# Side-chain swaps in a nanobody against Immunity protein 10

Target, Immunity protein 10 from Actinomycetes: MSYRFVARAVGVEIDPDGYFIEAGVAEGPDGSGFVLLFMCDGAEPDEQDVSLGLDTHCVVTADQGTAYGCVREAVLTDDVLRVSLDPSSLDALRLEDAEIEAVLEAPAEDIARFREVLARVLAYGREDARPVRVAI

Starting nanobody, numbered sequentially rather than by an antibody scheme: QVQLQESGGGLVQAGGSLRLSCAASGTISSINFYGWYRQAPGKERELVAGIVSWGATNYADSVKSRFTISRDNAKNTVYLQMNSLKPEDTAVYYCAANNLIKPYLAYWGQGTQVTVSS

Structure prediction before any mutation:
């Protein structure tokens, strides 16, 4: 039903020049193993982005599996991140499960910053591609 | 425009080590992923190791525990430390730099030959 792992690496990056915003979790403390990256552009979408369908958040996995506008629900409670993905995106993400749970084993300050940046990423872009539920 | 220059390749005996370097220049602020790929004769190019801007890494199963990717942000340089080398690691190694959100922002180095003799 769901894939559950312990995330020992939790991180964010906001590019100061506005090229990208990212929030990620990884199984290994060195960033290895199972990985979910939640990303968006730092700038408002331009016409090229819209025409290519890049005017949404995206998710990237360990071997560059990538899908756009694919998060349906994201809930972060008790340091467990629960993500529901659009099942039609699983092949592009190179994933077997649309329901993913990450138990965050990271410093509280890192989790707090991850929460803030993830909320920003999931609010990016065209409204009909945003998650139907965000409780983080 | 991003330019990538690999160095550090060469001939080494099995069991030896090499360290590859990839110096990035140009408009590198758009890049949030660096990867090392390799291509042996008659094979498809494969991702060997990758690193994202906040530090998460990924490795091909065939190189796990033997290879380590790292990044020096001050020098805009990505490294691949290759230990316990085997003849099957023989390939041209390429550095790649991407924006993971916009797949049209992808750049490749010219490649550096690694040859592992038995």
């Amino acid at each position: 039903m769901s894939y559950r792992f312990v995330a020992r690496a939790v991180g964010v990056e906001i590019d100061p020049d506005g090229y990208f915003i990212e929030a990620g979790v990884a199984e290994g403390p060195d960033g290895s193993g199972f990985v979910l990256l939640f990303m968006c552009d730092g700038a408002e979408p331009d016409e090229q982005d819209v025409s290519l369908g890049l005017d949404t958040h995206c998710v990237v996995t360990a071997d560059q599996g990538t899908a756009y506008g694919c998060v349906r629900e994201a809930v972060l409670t008790d340091d467990v991140l629960r993500v529901s993905l659009d099942p039609s995106s699983l092949d592009a993400l190179r994933l077997e499960d649309a329901e993913i749970e990450a138990v965050l084993e990271a410093p509280a300050e890192d989790i707090a910053r991850f929460r803030e940046v993830l909320a920003r990423v999931l609010a990016y872009g065209r409204e009909d591609a945003r998650p139907v539920r965000v409780a983080i | 425009q991003v330019q990538l220059q690999e160095s550090g390749g060469g001939l080494v005996q099995a069991g030896g080590s090499l360290r590859l370097s990839c110096a990035a220049s140009g408009t590198i602020s758009s890049i949030n992923f660096y990867g090392w790929y390799r291509q042996a004769p008659g094979k498809e190019r494969e991702l060997v190791a990758g690193i994202v801007s906040w530090g998460a890494t990924n490795y091909a199963d065939s190189v796990k525990s033997r290879f380590t990717i790292s990044r020096d942000n001050a020098k805009n340089t990505v490294y691949l430390q290759m230990n316990s080398l085997k003849p099957e690691d023989t390939a041209v190694y390429y550095c790649a730099a991407n924006n993971l959100i916009k797949p049209y922002l992808a750049y490749w180095g010219q490649g550096t030959q690694v040859t592992v003799s038995s």

All structures here were modeled, so every effect on binding is a prediction rather than a measurement.

## Phe33 to Tyr, Leu100 to Ile

Tyrosine in place of the binder's Phe33, with isoleucine in place of Leu100, was computed to be strongly unfavorable against the reference, meaning the best design so far (initially the starting nanobody). Phe33 in CDR1 had rested against target Gln64, and Leu100 in CDR3 against target Met39 and Val60. The mutant had no reliable pose, and neither swap was kept.

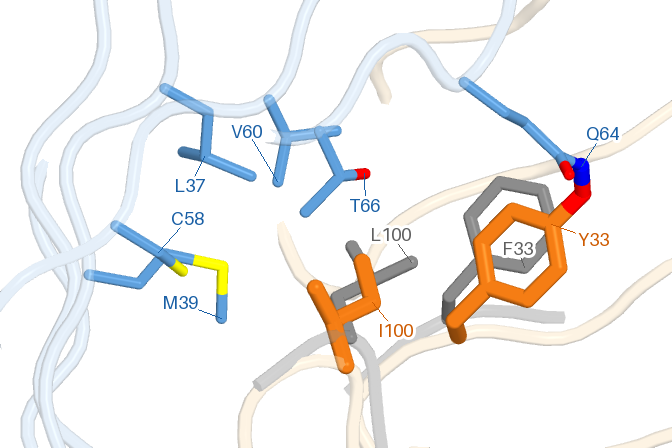
Isoleucine in place of Leu100 and tyrosine in place of Phe33 near target Met39, Val60 and Gln64, with old side chains gray, new ones orange and target residues blue. The close-ups each come from a single predicted structure, whose polar contacts are dashed; the text follows the consensus of the predictions, so the two can differ.

## Ile101 to Leu, Tyr104 to Glu

Predicted affinity was lower with leucine in place of Ile101 and glutamate in place of Tyr104. In CDR3, Ile101 had nestled among target Phe20, Met39, Cys40 and Cys58, while Tyr104 covered target Gln48, Leu52 and Leu54. Glutamate may suit those leucines poorly, but the mutant's placement was uncertain.

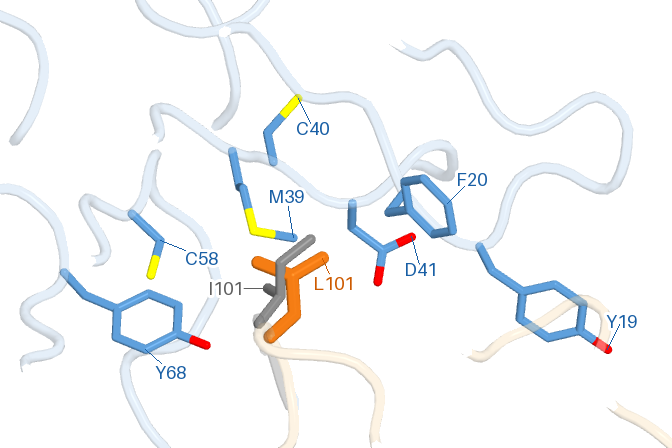
Leucine in place of Ile101, near target Phe20, Met39 and Cys40.

## Asn99 to Ile, Pro103 to Glu

Isoleucine in place of Asn99 and glutamate in place of Pro103 were together heavily disfavored by the calculation. Both original CDR3 residues had only grazed the target, and no dependable pose emerged, so contacts did not explain the loss.

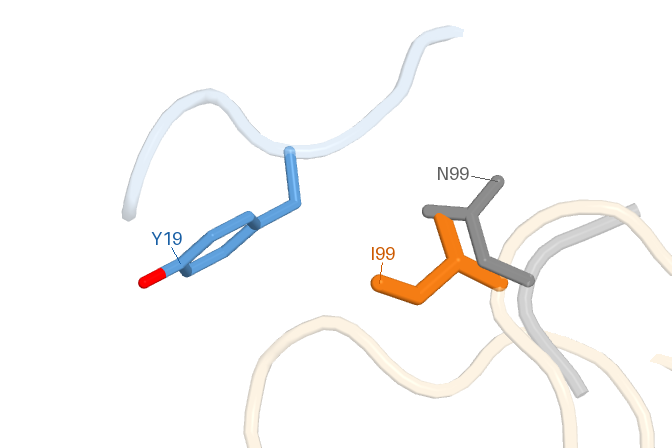
Isoleucine in place of Asn99, overlaid on the earlier pose beside target Tyr19.

## Ile31 to Val, Ile101 to Val

Valine in place of both Ile31 and Ile101 left predicted affinity about the same. Position 31 still brushed target Phe20. The smaller Val101 traded target Phe20 and Cys58 for Asp41 but retained Met39, Cys40 and its own backbone hydrogen bond to target Tyr68, which may explain the tolerance. The reference stayed unchanged.

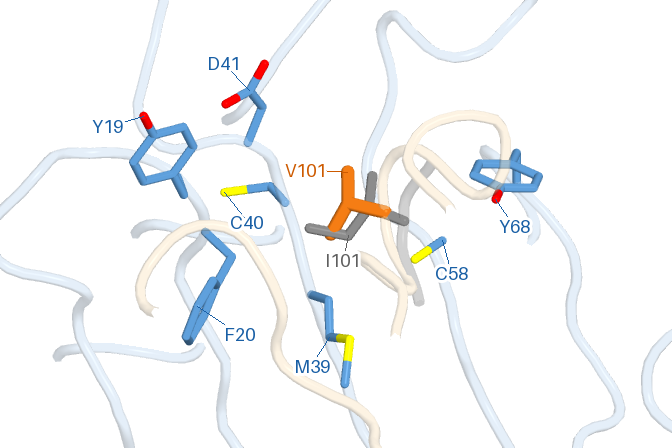
Valine in place of Ile101, near target Met39, Cys40 and Tyr68.

## Gly55 to Asp, Tyr104 to Ile

With aspartate in place of Gly55 and isoleucine in place of Tyr104, predicted affinity was much lower. Gly55 in CDR2 had lain near target Asp30. Charge repulsion there or loss of the Tyr104 ring could be responsible, although the mutant could not be placed reliably.

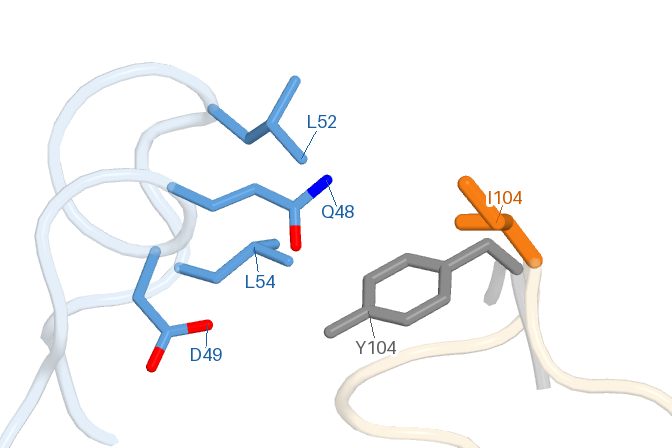
Isoleucine in place of Tyr104, near target Gln48, Leu52 and Leu54.

## Phe33 to Leu, Asn58 to Pro

Leucine in place of Phe33, with proline in place of Asn58, was computed to be unfavorable. Asn58 in CDR2 had hydrogen-bonded to the backbone of target Ala62. Proline cannot donate that bond, but the Phe33 ring was also gone, and the uncertain pose left the cause open.

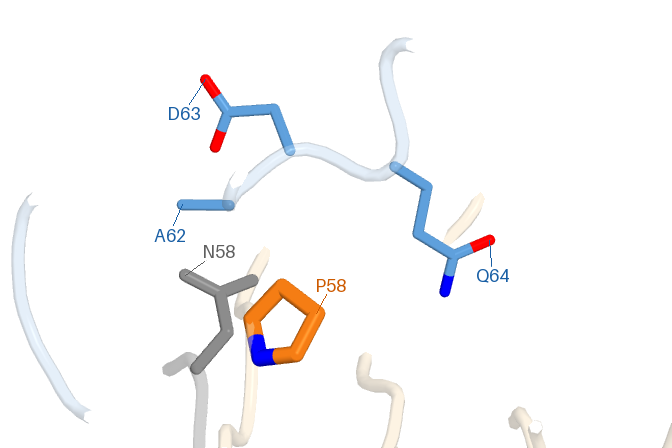
Proline in place of Asn58, near target Ala62, Asp63 and Gln64.

## Ser53 to Gly

Glycine in place of Ser53 was favored by the calculation, and this mutant became the reference. The CDR2 serine had touched target Phe20 and hydrogen-bonded to Glu22. Glycine merely skimmed target Glu13, while the binder's Trp54 took over bonding to Glu22. Removing a side chain may have let the loop settle more comfortably.

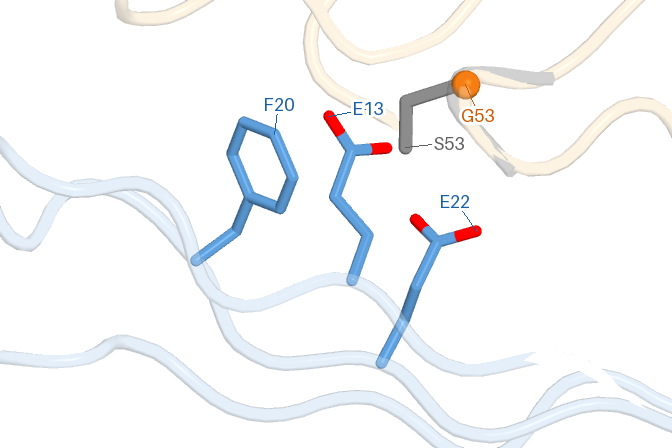
Glycine in place of Ser53, near target Glu13, Phe20 and Glu22.

## Asn58 to Asp, Tyr104 to Lys

Aspartate in place of Asn58 and lysine in place of Tyr104 gave far lower predicted affinity. No trustworthy pose resulted. Plausibly, aspartate could not donate a hydrogen bond to target Ala62, or lysine covered target Leu52 less well than a ring.

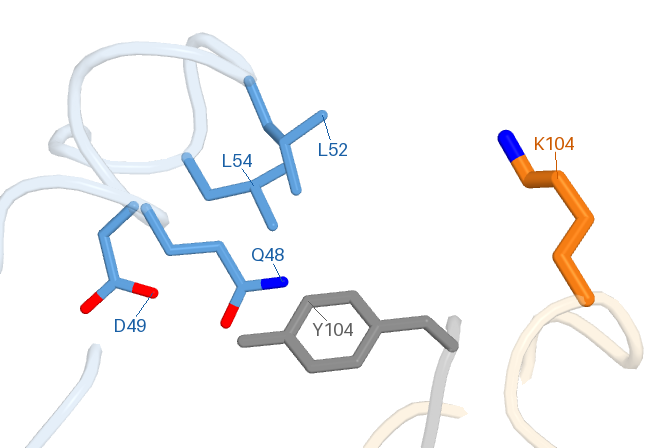
Lysine in place of Tyr104, overlaid on the earlier pose near target Gln48 and Leu52.

## Asn32 to Val

Valine in place of Asn32 was computed to be roughly neutral and was not carried forward. This CDR1 position shifted its contact from target Phe20 to Met39. The binder's Trp54 gained packing against target Ala26 and Gly31 but lost its hydrogen bond to Glu22, so gains and losses may have balanced.

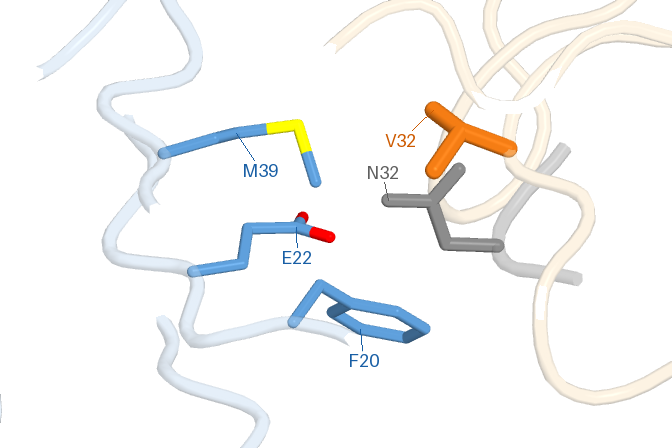
Valine in place of Asn32, near target Phe20, Glu22 and Met39.

## Pro103 to Ile

Isoleucine in place of Pro103 was strongly disfavored by the calculation. Proline had scarcely reached target Tyr68, yet the mutant lacked a credible pose. Its rigid ring may shape CDR3, an inference that also fits the earlier mutant with glutamate here.

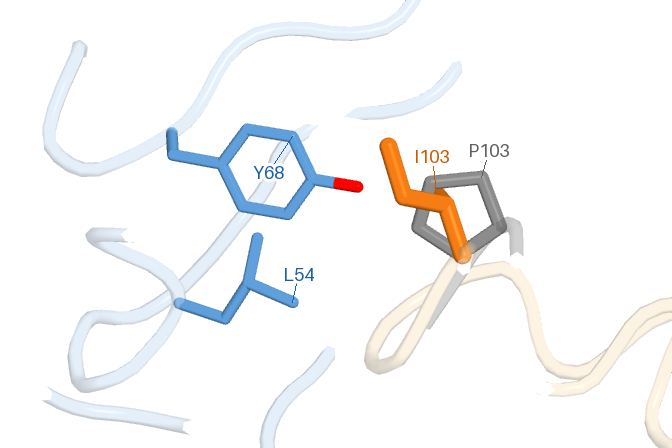
Isoleucine in place of Pro103, near target Leu54 and Tyr68.

## Asn32 to Trp, Gly55 to Ser

With tryptophan in place of Asn32 and serine in place of Gly55, predicted affinity was far lower. Trp32 kept target Phe20 and added Met39, while Ser55 only brushed target Gly31. Elsewhere, binder Lys102 gained a salt bridge to target Asp46, but Ser29, Ser30 and Trp54 lost packing against target Asp17, Tyr19 and Val10, respectively. These mixed changes did not clearly explain so large a drop.

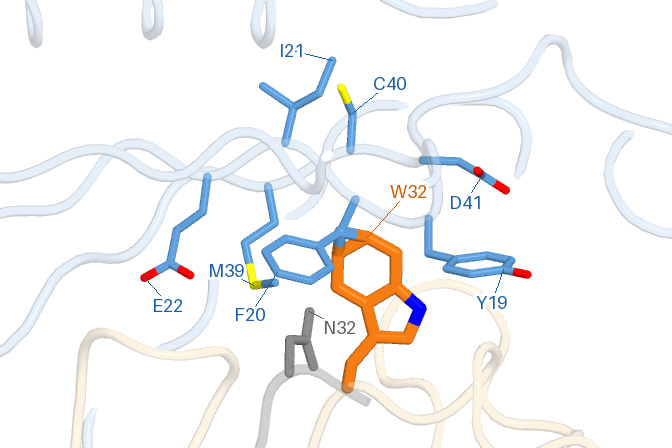
Tryptophan in place of Asn32, near target Phe20 and Met39.

## Phe33 to Gln, Ala56 to Asp

Glutamine in place of Phe33, with aspartate in place of Ala56, was computed to be very unfavorable. The swaps removed the ring beside target Gln64 and added charge where alanine had approached target Gly31 and Val35. Either could have hurt, and the new contacts could not be assigned.

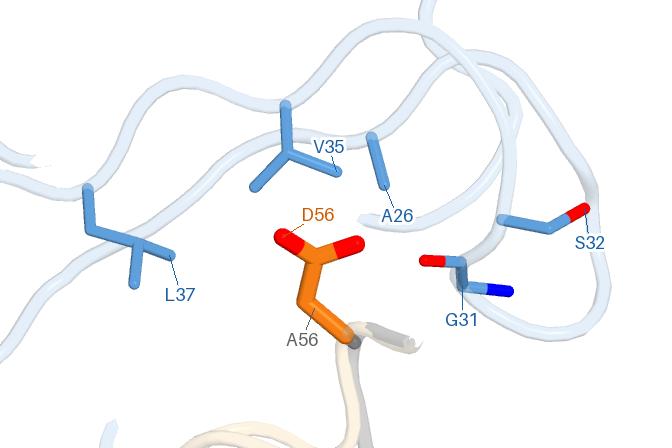
Aspartate in place of Ala56, overlaid on the earlier pose near target Gly31 and Val35.

## Phe33 to Tyr

Tyrosine in place of Phe33, now alone, gave lower predicted affinity. The ring still lay against target Gln64 and even added a hydrogen bond to it, so contacts did not explain the result. Stripping water from the hydroxyl may have cost more than the bond returned.

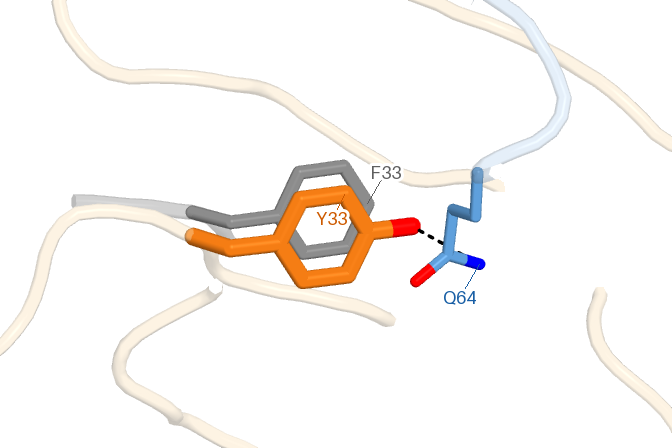
Tyrosine in place of Phe33, beside target Gln64.

## Ser30 to Ile, Asn58 to Ser

Isoleucine in place of Ser30 and serine in place of Asn58 were computed to be favorable, and both joined Gly53 in the reference. Ile30 met target Tyr19 as serine had, perhaps offering more nonpolar surface. Ser58 preserved the hydrogen bond to the backbone of target Ala62, and framework Leu47 gained contact with target Gln64. Neither swap could be credited alone.

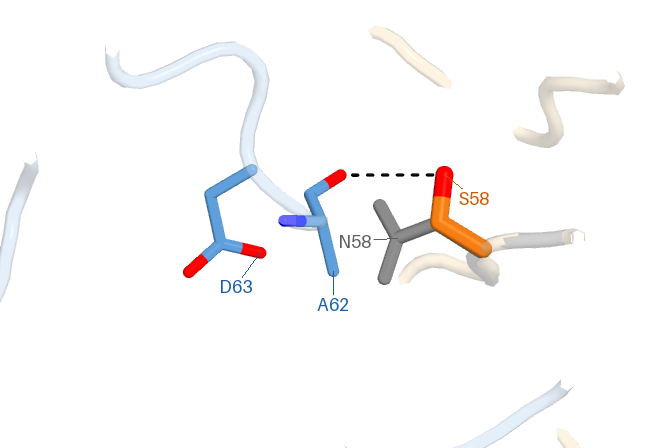
Serine in place of Asn58, near target Ala62 and Asp63.

## Asn98 to Leu, Leu100 to Gln

With leucine in place of Asn98 and glutamine in place of Leu100, predicted affinity was higher, making this mutant the reference. Position 98 still only grazed target Gln64. Gln100 kept leucine's packing against target Met39 and Val60 and added a hydrogen bond to Gln64. Its amide may suit this partly polar patch, though the swaps were not tested separately.

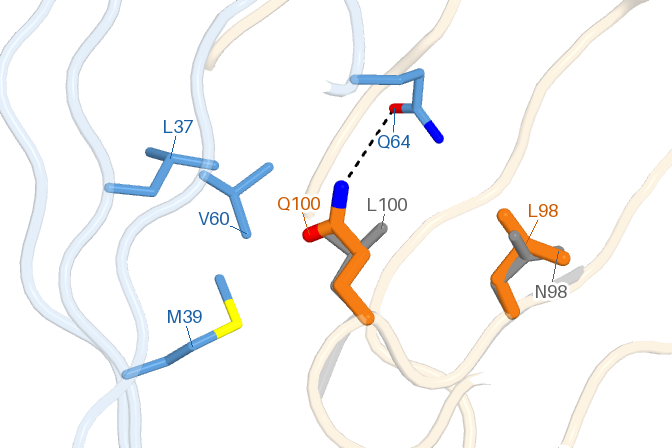
Glutamine in place of Leu100 and leucine in place of Asn98, near target Met39, Val60 and Gln64.

## Ile30 to Ser, Gly53 to Ser

Serine in place of both Ile30 and Gly53 was sharply disfavored by the calculation. Ser30 still touched target Tyr19, and Ser53 regained its hydrogen bond to target Glu22, but binder Trp54 lost contact with target Val12. This fitted the earlier preference for Gly53, although position 30 may have contributed.

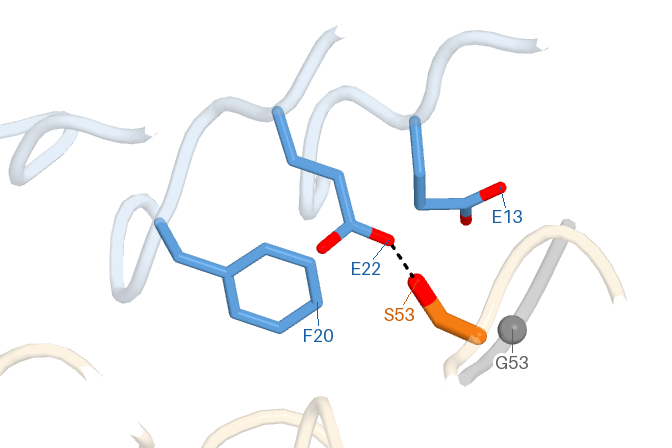
Serine in place of Gly53, near target Glu13, Phe20 and Glu22.

## The final design

The best design carried Ile30, Gly53, Ser58, Leu98 and Gln100. Its interface was modeled with confidence, and its predicted affinity was far higher than at the start.

Final sequence: QVQLQESGGGLVQAGGSLRLSCAASGTISIINFYGWYRQAPGKERELVAGIVGWGATSYADSVKSRFTISRDNAKNTVYLQMNSLKPEDTAVYYCAALNQIKPYLAYWGQGTQVTVSS

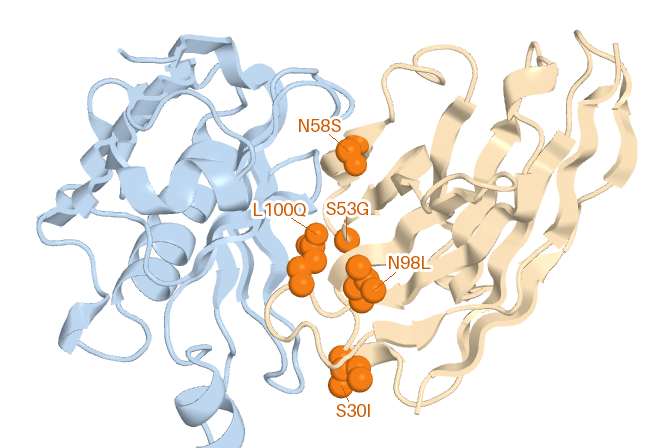
The final complex, with the target pale blue, the binder pale orange and changed side chains as orange spheres.

## What this target wants from a binder

In CDR2, the predictions favored Trp54 lying across the target's strands, from Ala9 and Gly11 to Val25 and Leu37, with glycine beside it at 53. A neutral hydrogen-bond donor at 58 suited the backbone of target Ala62. In CDR1, they favored phenylalanine at 33 against target Gln64, and isoleucine at 30 (introduced with Ser58) against target Tyr19.

The favored CDR3 had Gln100 (introduced with Leu98) both packing and hydrogen-bonding, isoleucine or valine at 101 against target Met39 and Cys40, and proline at 103. Lys102 paired with target Asp41 and Asp49, and Tyr104 covered target Leu52 and Leu54. Trp54 and Lys102 were never swapped, so their importance was inferred from contacts alone.

The calculations argued against replacing Phe33 or Pro103, or restoring Ser53. Mutants that replaced Gly55 or Tyr104, or added acidic side chains facing this acidic target, were also disfavored, though each carried a second swap.